# Fitting a nanobody to a Prevotella nucleotidyltransferase family protein

The surface our binder covers is mostly a helix near the start of the target chain, together with the loop leading into it and a short stretch from the chain's far end. It mixes hydrophobic side chains with charged and polar ones. The target is a nucleotidyltransferase family protein from Prevotella, and the binder is a 124-residue nanobody.

Target sequence: MKTTKEYILLISSKAEELKRDFGIKSLRIFGSVSRNEQHEGSDVDVCVDMESKAYMVVRLKRFLEDLLQCSVDVIRLHKHINPYLLDEIDREGIYAIR

Starting binder: QVQLVESGGGLVQPGGSLRLSCVASGFSLSGPNETVLGWFRQAPGKEREGLSLIYSKTDRITSYSDSVKGRFTISRDNAKNTVYLQMNSLKPEDTAVYYCVAAVEISGEDIVYWGQGTQVTVSS

Backbone model:
Amino acid sequence: MKTTKEYILLISSKAEELKRDFGIKSLRIFGSVSRNEQHEGSDVDVCVDMESKAYMVVRLKRFLEDLLQCSVDVIRLHKHINPYLLDEIDREGIYAIR
Amino acid sequence: QVQLVESGGGLVQPGGSLRLSCVASGFSLSGPNETVLGWFRQAPGKEREGLSLIYSKTDRITSYSDSVKGRFTISRDNAKNTVYLQMNSLKPEDTAVYYCVAAVEISGEDIVYWGQGTQVTVSS
């Protein structure tokens, strides 16, 4: 099982590709992994600031799942995001790409 | 202020050995906060490959990449603020730039730092 710092380092290792090919401006890990409460089989929750829309989110999800070898949930920042979810991300989110 | 500086790279024949060092400054491996640090490499035309990571406060070491398992060993010396990669039985496929990386806690926030890399060339 990977720790929070391991996930951060792995995602960071692809920062140039993620910015270039997906247009990511930033990426945060949140949820159970950000709290170091993950268990075997846990999803990794990420919140991204990126210019593109939904089909790019699907491509990003697959890329991250291949990289991390686990399920990844990708949330893109947008103006209609659930305000309770955004509050969680802003309080707990850990940047892997700034 | 945080820096990671790799050294120990160079030209070596197949079957040879090298020991890489990564000296950290701007934070202490002996400090109270856990730091995770270690080694990635990037061969020409390939994506970065994670080799192994070591924890500064415990004996935890991540699994090695299958490509180097049994040949490479990560270690640290906190008093010297240094992490090492002992590379044995080197192959031409190990030719790459080797990077030191660390996830360092600064003001309650994990920040990832990368070294500039050291070239290792394994030539027959």

All structures and binding effects here are computed estimates, and it would take experiments to confirm them. Residues are numbered sequentially along each chain, without an antibody numbering scheme.

At the start, the target's L9 is surrounded by residues from all three binding loops: V36 in CDR1, L53 in CDR2, and V101, A103 and V112 in CDR3. The binder's E47, R60, E109 and D110 form salt bridges with the target's K14, E6, R98 and K5, respectively. Each mutant is made from, and compared with, the best design so far, which we call the template.

## E109Q+D110W

What happens to binding if we go with E109Q+D110W? It is predicted to get much weaker.

In the template, these CDR3 acids pair with the target's R98 and K5, and D110 also rests against target I8. The mutant removes both charges and adds a large ring. It cannot be placed reliably on the target, and this pair alone cannot tell us which change is responsible.

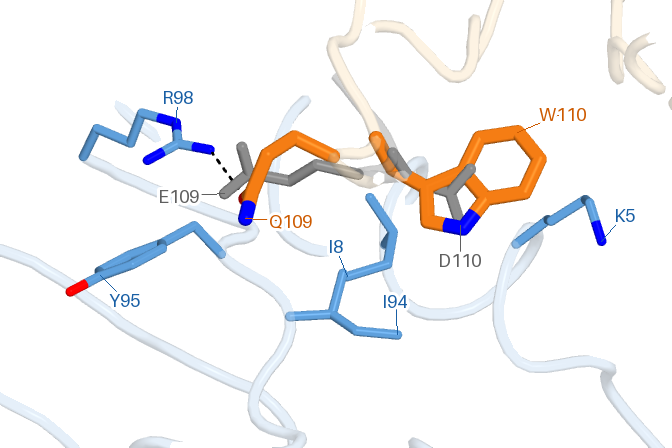
E109Q+D110W, with old side chains in gray, new ones in orange, and target K5, I8, I94, Y95 and R98 in blue. Here and below, any dashes link polar atoms that lie close in one sampled model; the description keeps to bonds found in a majority of the models.

## V36S+I111W

Can you tell me if V36S+I111W compromises binding? Yes, predicted binding is badly compromised.

The binder's V36 lies against target K5 and L9, while I111 in CDR3 only grazes target R98. No dependable complex emerges for the mutant. A small polar serine may cover the leucine poorly, or tryptophan may crowd the loop, but we cannot separate the effects.

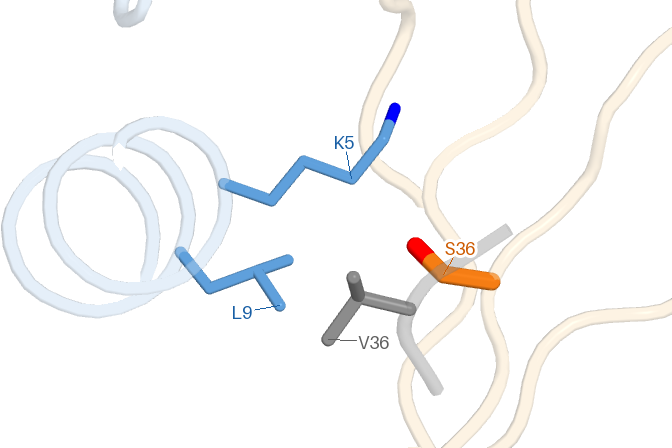
The V36S change beside target K5 and L9.

## Y55P

Is the Y55P mutant a stronger binder than the template? No, it is predicted to be far weaker.

Y55 in CDR2 hydrogen-bonds to target T3 and E6 and leans on T3. Proline offers neither the aromatic ring nor the hydroxyl, and it constrains the backbone. Either could matter, though the mutant's placement is too uncertain to tell.

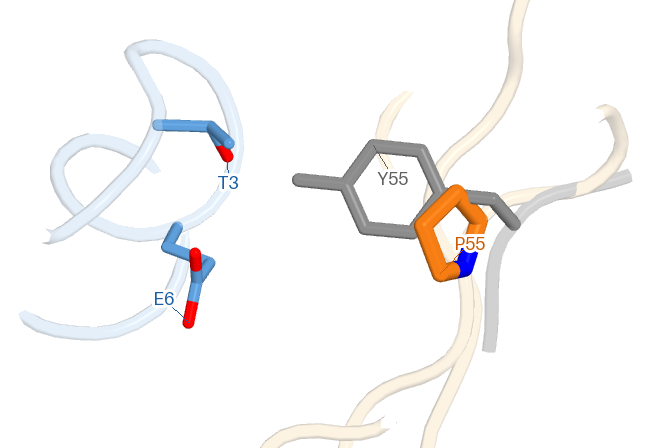
Y55P with target T3 and E6.

## D110W

Does D110W alone render the binder less effective? Yes, far less effective in the prediction.

This change needs no partner to do harm. The aspartate sits against target K5 and I8, whereas the tryptophan mutant has no trustworthy bound arrangement. A reasonable inference is that the rigid indole is too bulky for this site.

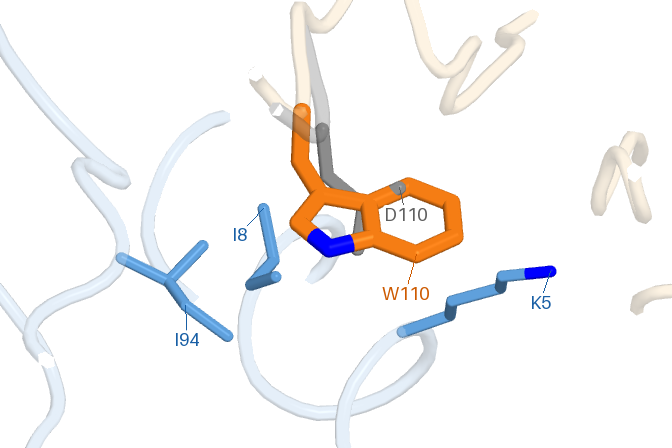
D110W near target K5, I8 and I94.

## E109D

Should E109D be considered a gain-of-binding mutant? No, it is expected to lose binding.

The template's E109 reaches target R98. Aspartate keeps the negative charge but holds it one carbon closer to the CDR3 backbone, where it may be harder to accommodate. Without a reliable complex, that remains a guess.

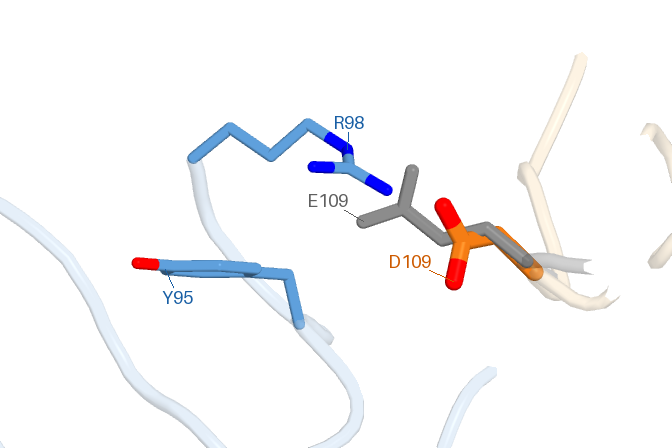
E109D alongside target Y95 and R98.

## E109Q

Would the E109Q mutant bind the target less well than the template? No, it is predicted to bind far better.

Glutamine has glutamate's length without its charge. The salt bridge to target R98 disappears, and Q109 merely brushes target G93. Elsewhere, the binder's framework Y64 gains a hydrogen bond to target E6 and a contact with L10, while binder Y55 loses its hydrogen bond to E6 and binder T62 its contact there.

Why might giving up a salt bridge help? Exposed ion pairs often contribute little, because water already satisfies both partners, and a neutral residue may let the binder settle more favorably. The local contacts alone do not explain so large a gain. We carry E109Q forward in the new template.

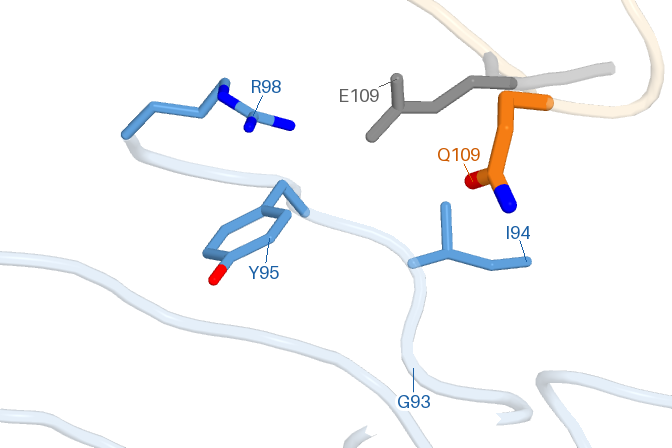
E109Q with target G93, I94, Y95 and R98.

## I111Y

What happens to binding with I111Y? Modelled binding gets weaker.

The binder's I111 has no persistent contact with the target, whereas tyrosine lies against target R98. Meanwhile, binder Y64 lets go of target E6 and L10, and binder Y55 and T62 return to E6. The added contact seems to come at the price of a better arrangement elsewhere.

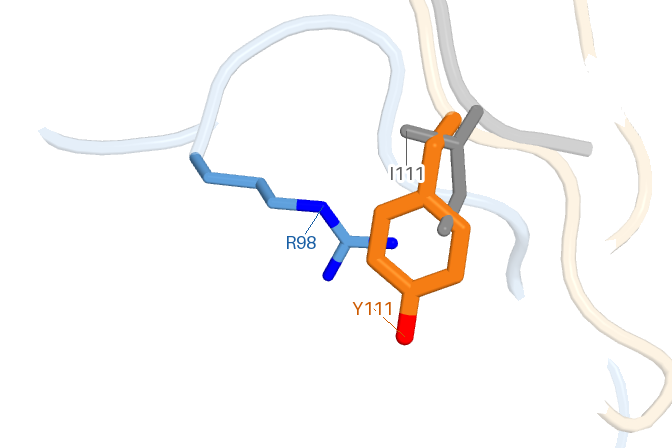
I111Y next to target R98.

## V101F+A103W

Can you tell me whether V101F+A103W compromises binding? Yes, severely, according to the prediction.

Both small CDR3 residues touch target L9, and A103 also meets target K5. The aromatic pair yields no credible complex. The rings probably overfill an already occupied space, although we cannot assign the loss to either one.

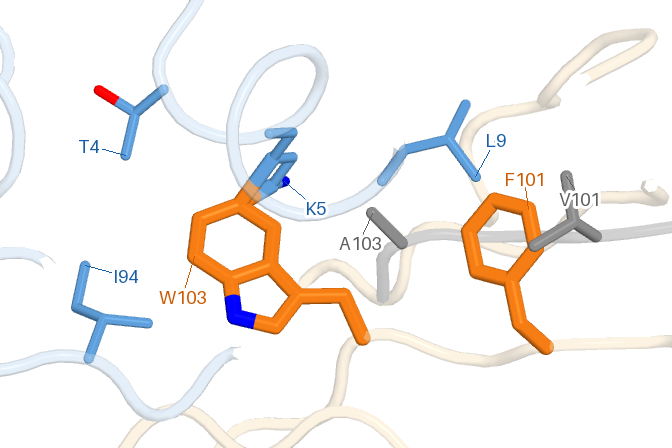
V101F+A103W among target T4, K5, L9 and I94.

## A102S+D110G

Is A102S+D110G a stronger binder than the template? No, it is computed to be much weaker.

In CDR3, A102 scarcely reaches target L9, while D110 covers target K5 and I8 and pairs with the lysine's charge. Glycine removes that side chain and loosens the backbone, and serine adds polarity. Either might unsettle the loop, but the mutant gives us no firm structure to inspect.

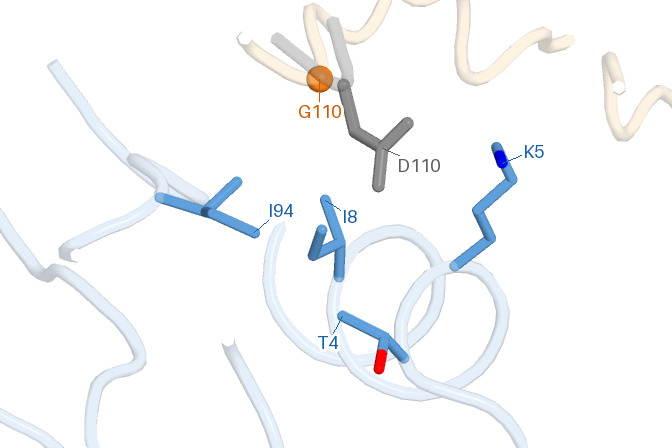
The D110G change near target T4, K5, I8 and I94.

## Y55R

Does Y55R make the binder less effective? Yes, it is predicted to be much less effective.

The template's tyrosine both hydrogen-bonds to target T3 and rests on it. Arginine only skims target M1 and T3, and the binder's framework W114 loses its hydrogen bond to target S12. Taken with the proline mutant, this suggests that the position suits an aromatic ring able to hydrogen-bond.

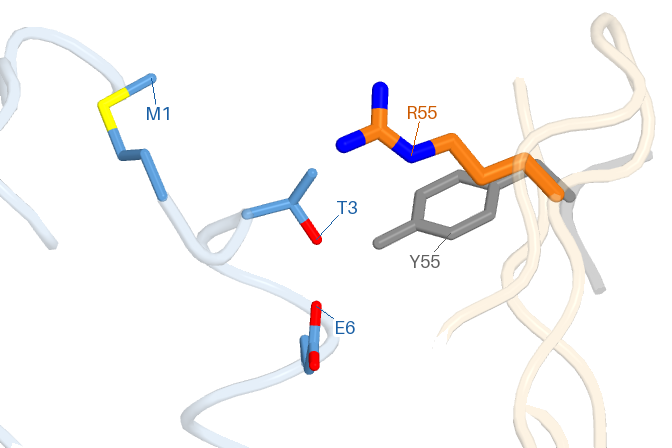
Y55R beside target M1, T3 and E6.

## V112I

Should we count V112I as a gain-of-binding mutant? No, it loses predicted binding.

At this CDR3 position, valine and isoleucine both touch target I8, L9 and S12, so the contacts do not explain the loss. Perhaps the fit against the helix leaves no room for another carbon.

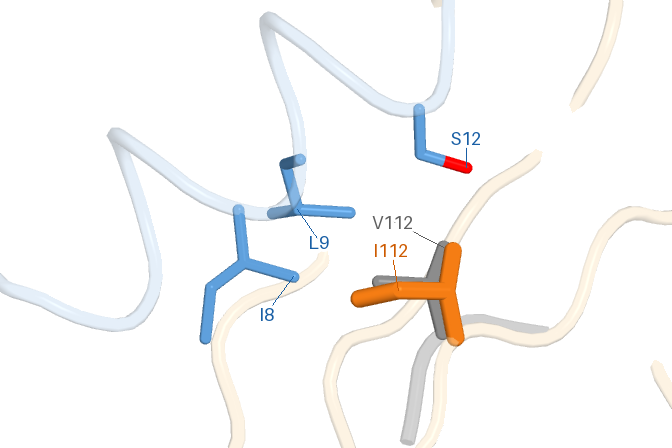
V112I with target I8, L9 and S12.

## V36L+D110I

Would V36L+D110I bind less well than the template? No, it is expected to bind better.

The binder's L36 keeps valine's contacts with target K5 and L9 and extends to E6. Binder I110 gives up the salt bridge to K5 but still lies against K5 and I8, and now reaches target T4 and I94. A branched hydrocarbon plausibly suits this patch of isoleucines and the lysine's nonpolar stem.

Elsewhere, binder E34 gains a backbone hydrogen bond with target K5, and framework F40 meets target L9. The binder's L53 and A103 lose touch with target E6 and K5, respectively, and its W114 no longer hydrogen-bonds to S12. Neither change is tested alone, so the gain belongs to the pair. Both join E109Q in the template.

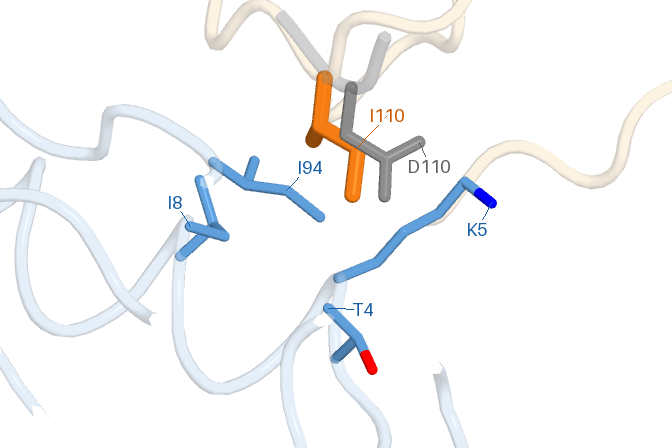
The D110I change among target T4, K5, I8 and I94.

## L53G+Y55H

What happens if we go with L53G+Y55H? Binding is predicted to weaken.

In CDR2, glycine gives up the leucine's contact with target L9. Histidine keeps a hydrogen bond to target T3 but leans on E6 instead. Binder R60 gains contact with T3 and a salt bridge to E6. Against that, binder Y64 loses its bond to E6, and binder A103 and V112 slip off target L9 and I8, respectively. Uncovering L9 is a plausible cost, though either change could contribute.

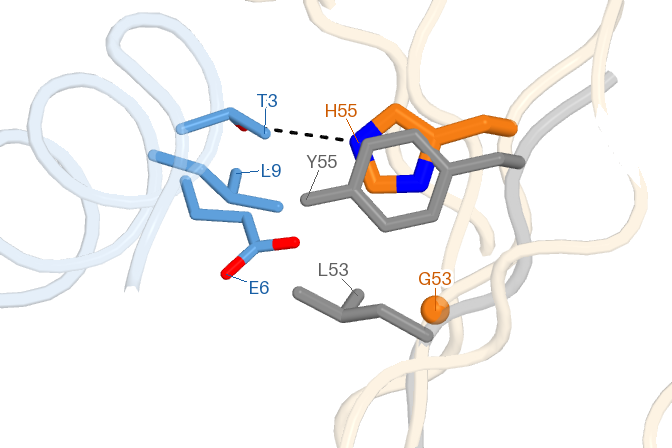
L53G+Y55H near target T3, E6 and L9.

## V101L

Can you tell me if V101L compromises binding? Yes, computed binding falls sharply.

Leucine touches target L9 just as valine does, but the binder's framework E47 loses its salt bridge to target K14. The longer side chain may act as a wedge between the surfaces, which would also fit the result for V101F+A103W.

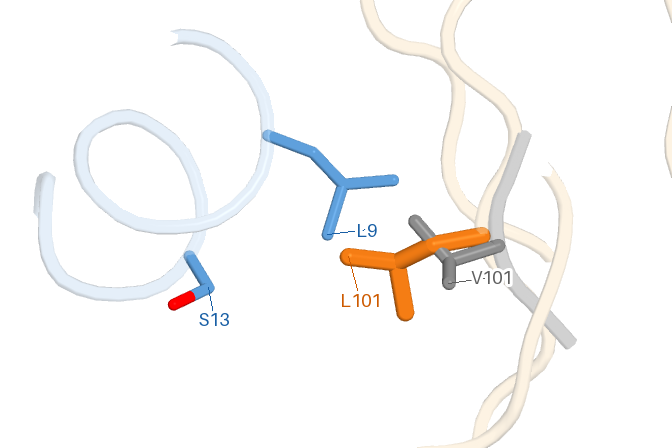
V101L beside target L9 and S13.

## L53Y

Is the L53Y mutant a stronger binder than the template? No, the prediction makes it far weaker.

Tyrosine keeps the leucine's contact with target L9, and binder Y55, R60 and T62 all gain polar interactions with target E6. Yet binder Y64 loses its bond to E6, while binder A103 leaves target L9 and V112 leaves target I8. The larger ring seems to disturb the hydrophobic fit by more than the new bonds repay.

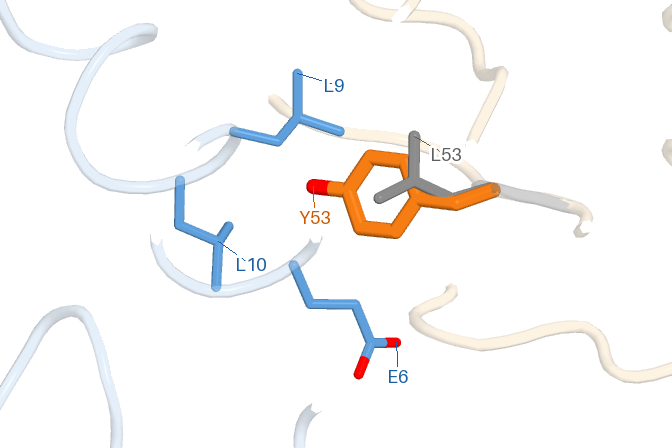
L53Y with target E6, L9 and L10.

## L53N

Does L53N render the binder less effective? Yes, it is modelled as less effective.

Asparagine is close to leucine in size but polar. It leaves target L9 and makes only glancing contact with E6. Binder R60 and T62 gain polar interactions with E6, but binder E34 and Y64 lose their hydrogen bonds to target K5 and E6, and binder A103 again parts from L9. Together, the mutants at position 53 point to a preference for a medium-sized aliphatic side chain.

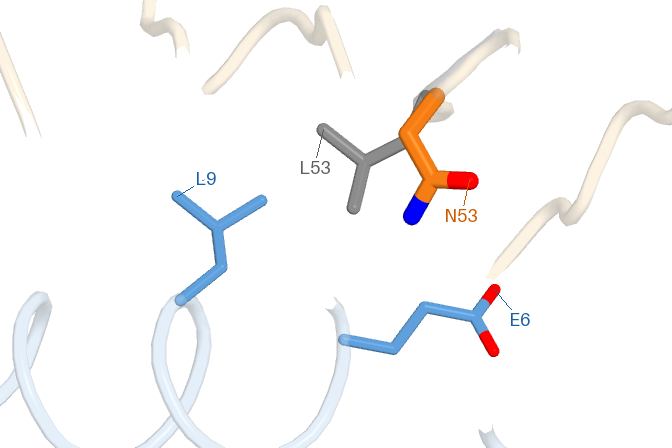
L53N near target E6 and L9.

## What this target wants from a binder

The best design of the series is V36L+E109Q+D110I. It is predicted to bind far better than the start, and its interface is modelled with confidence.

Final binder: QVQLVESGGGLVQPGGSLRLSCVASGFSLSGPNETLLGWFRQAPGKEREGLSLIYSKTDRITSYSDSVKGRFTISRDNAKNTVYLQMNSLKPEDTAVYYCVAAVEISGQIIVYWGQGTQVTVSS

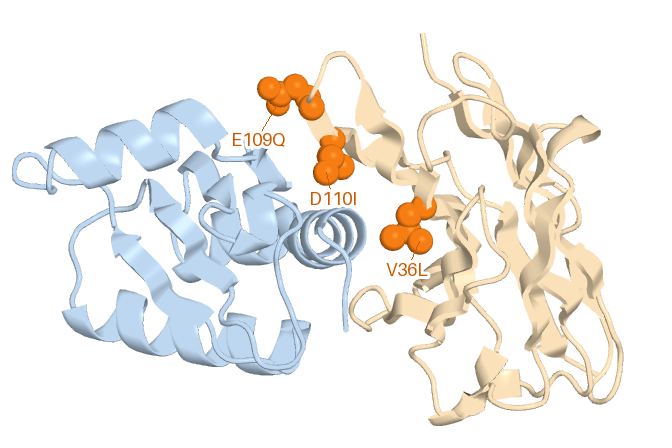
The whole final complex, with the target in pale blue, the binder in pale orange, and the side chains changed by V36L+E109Q+D110I as orange spheres.

The predictions favor a closely fitted hydrophobic cradle for target L9, formed by the binder's L36, F40, L53, V101, A103 and V112. Size appears to matter: valine is preferred at 101 and 112, and leucine at 53. Isoleucine at 110, favored together with leucine at 36, extends the cover over target T4, K5, I8 and I94.

Around this core, the predictions favor tyrosine at binder position 55, facing target T3, and neutral glutamine over either acid at 109. In the final model, Q109 hydrogen-bonds to target R98. The binder's E47 and E105 form salt bridges with target K14 and K5, while its E34, R60 and Y64 hydrogen-bond with target K5, the M1 backbone and E6, respectively. No mutant tests these last five binder positions directly.

The predictions argue against extra bulk around target L9, a polar or aromatic residue at binder position 53, proline or arginine at 55, tryptophan at 110 and tyrosine at 111. They favor preserving the close fit along the helix over collecting additional polar contacts.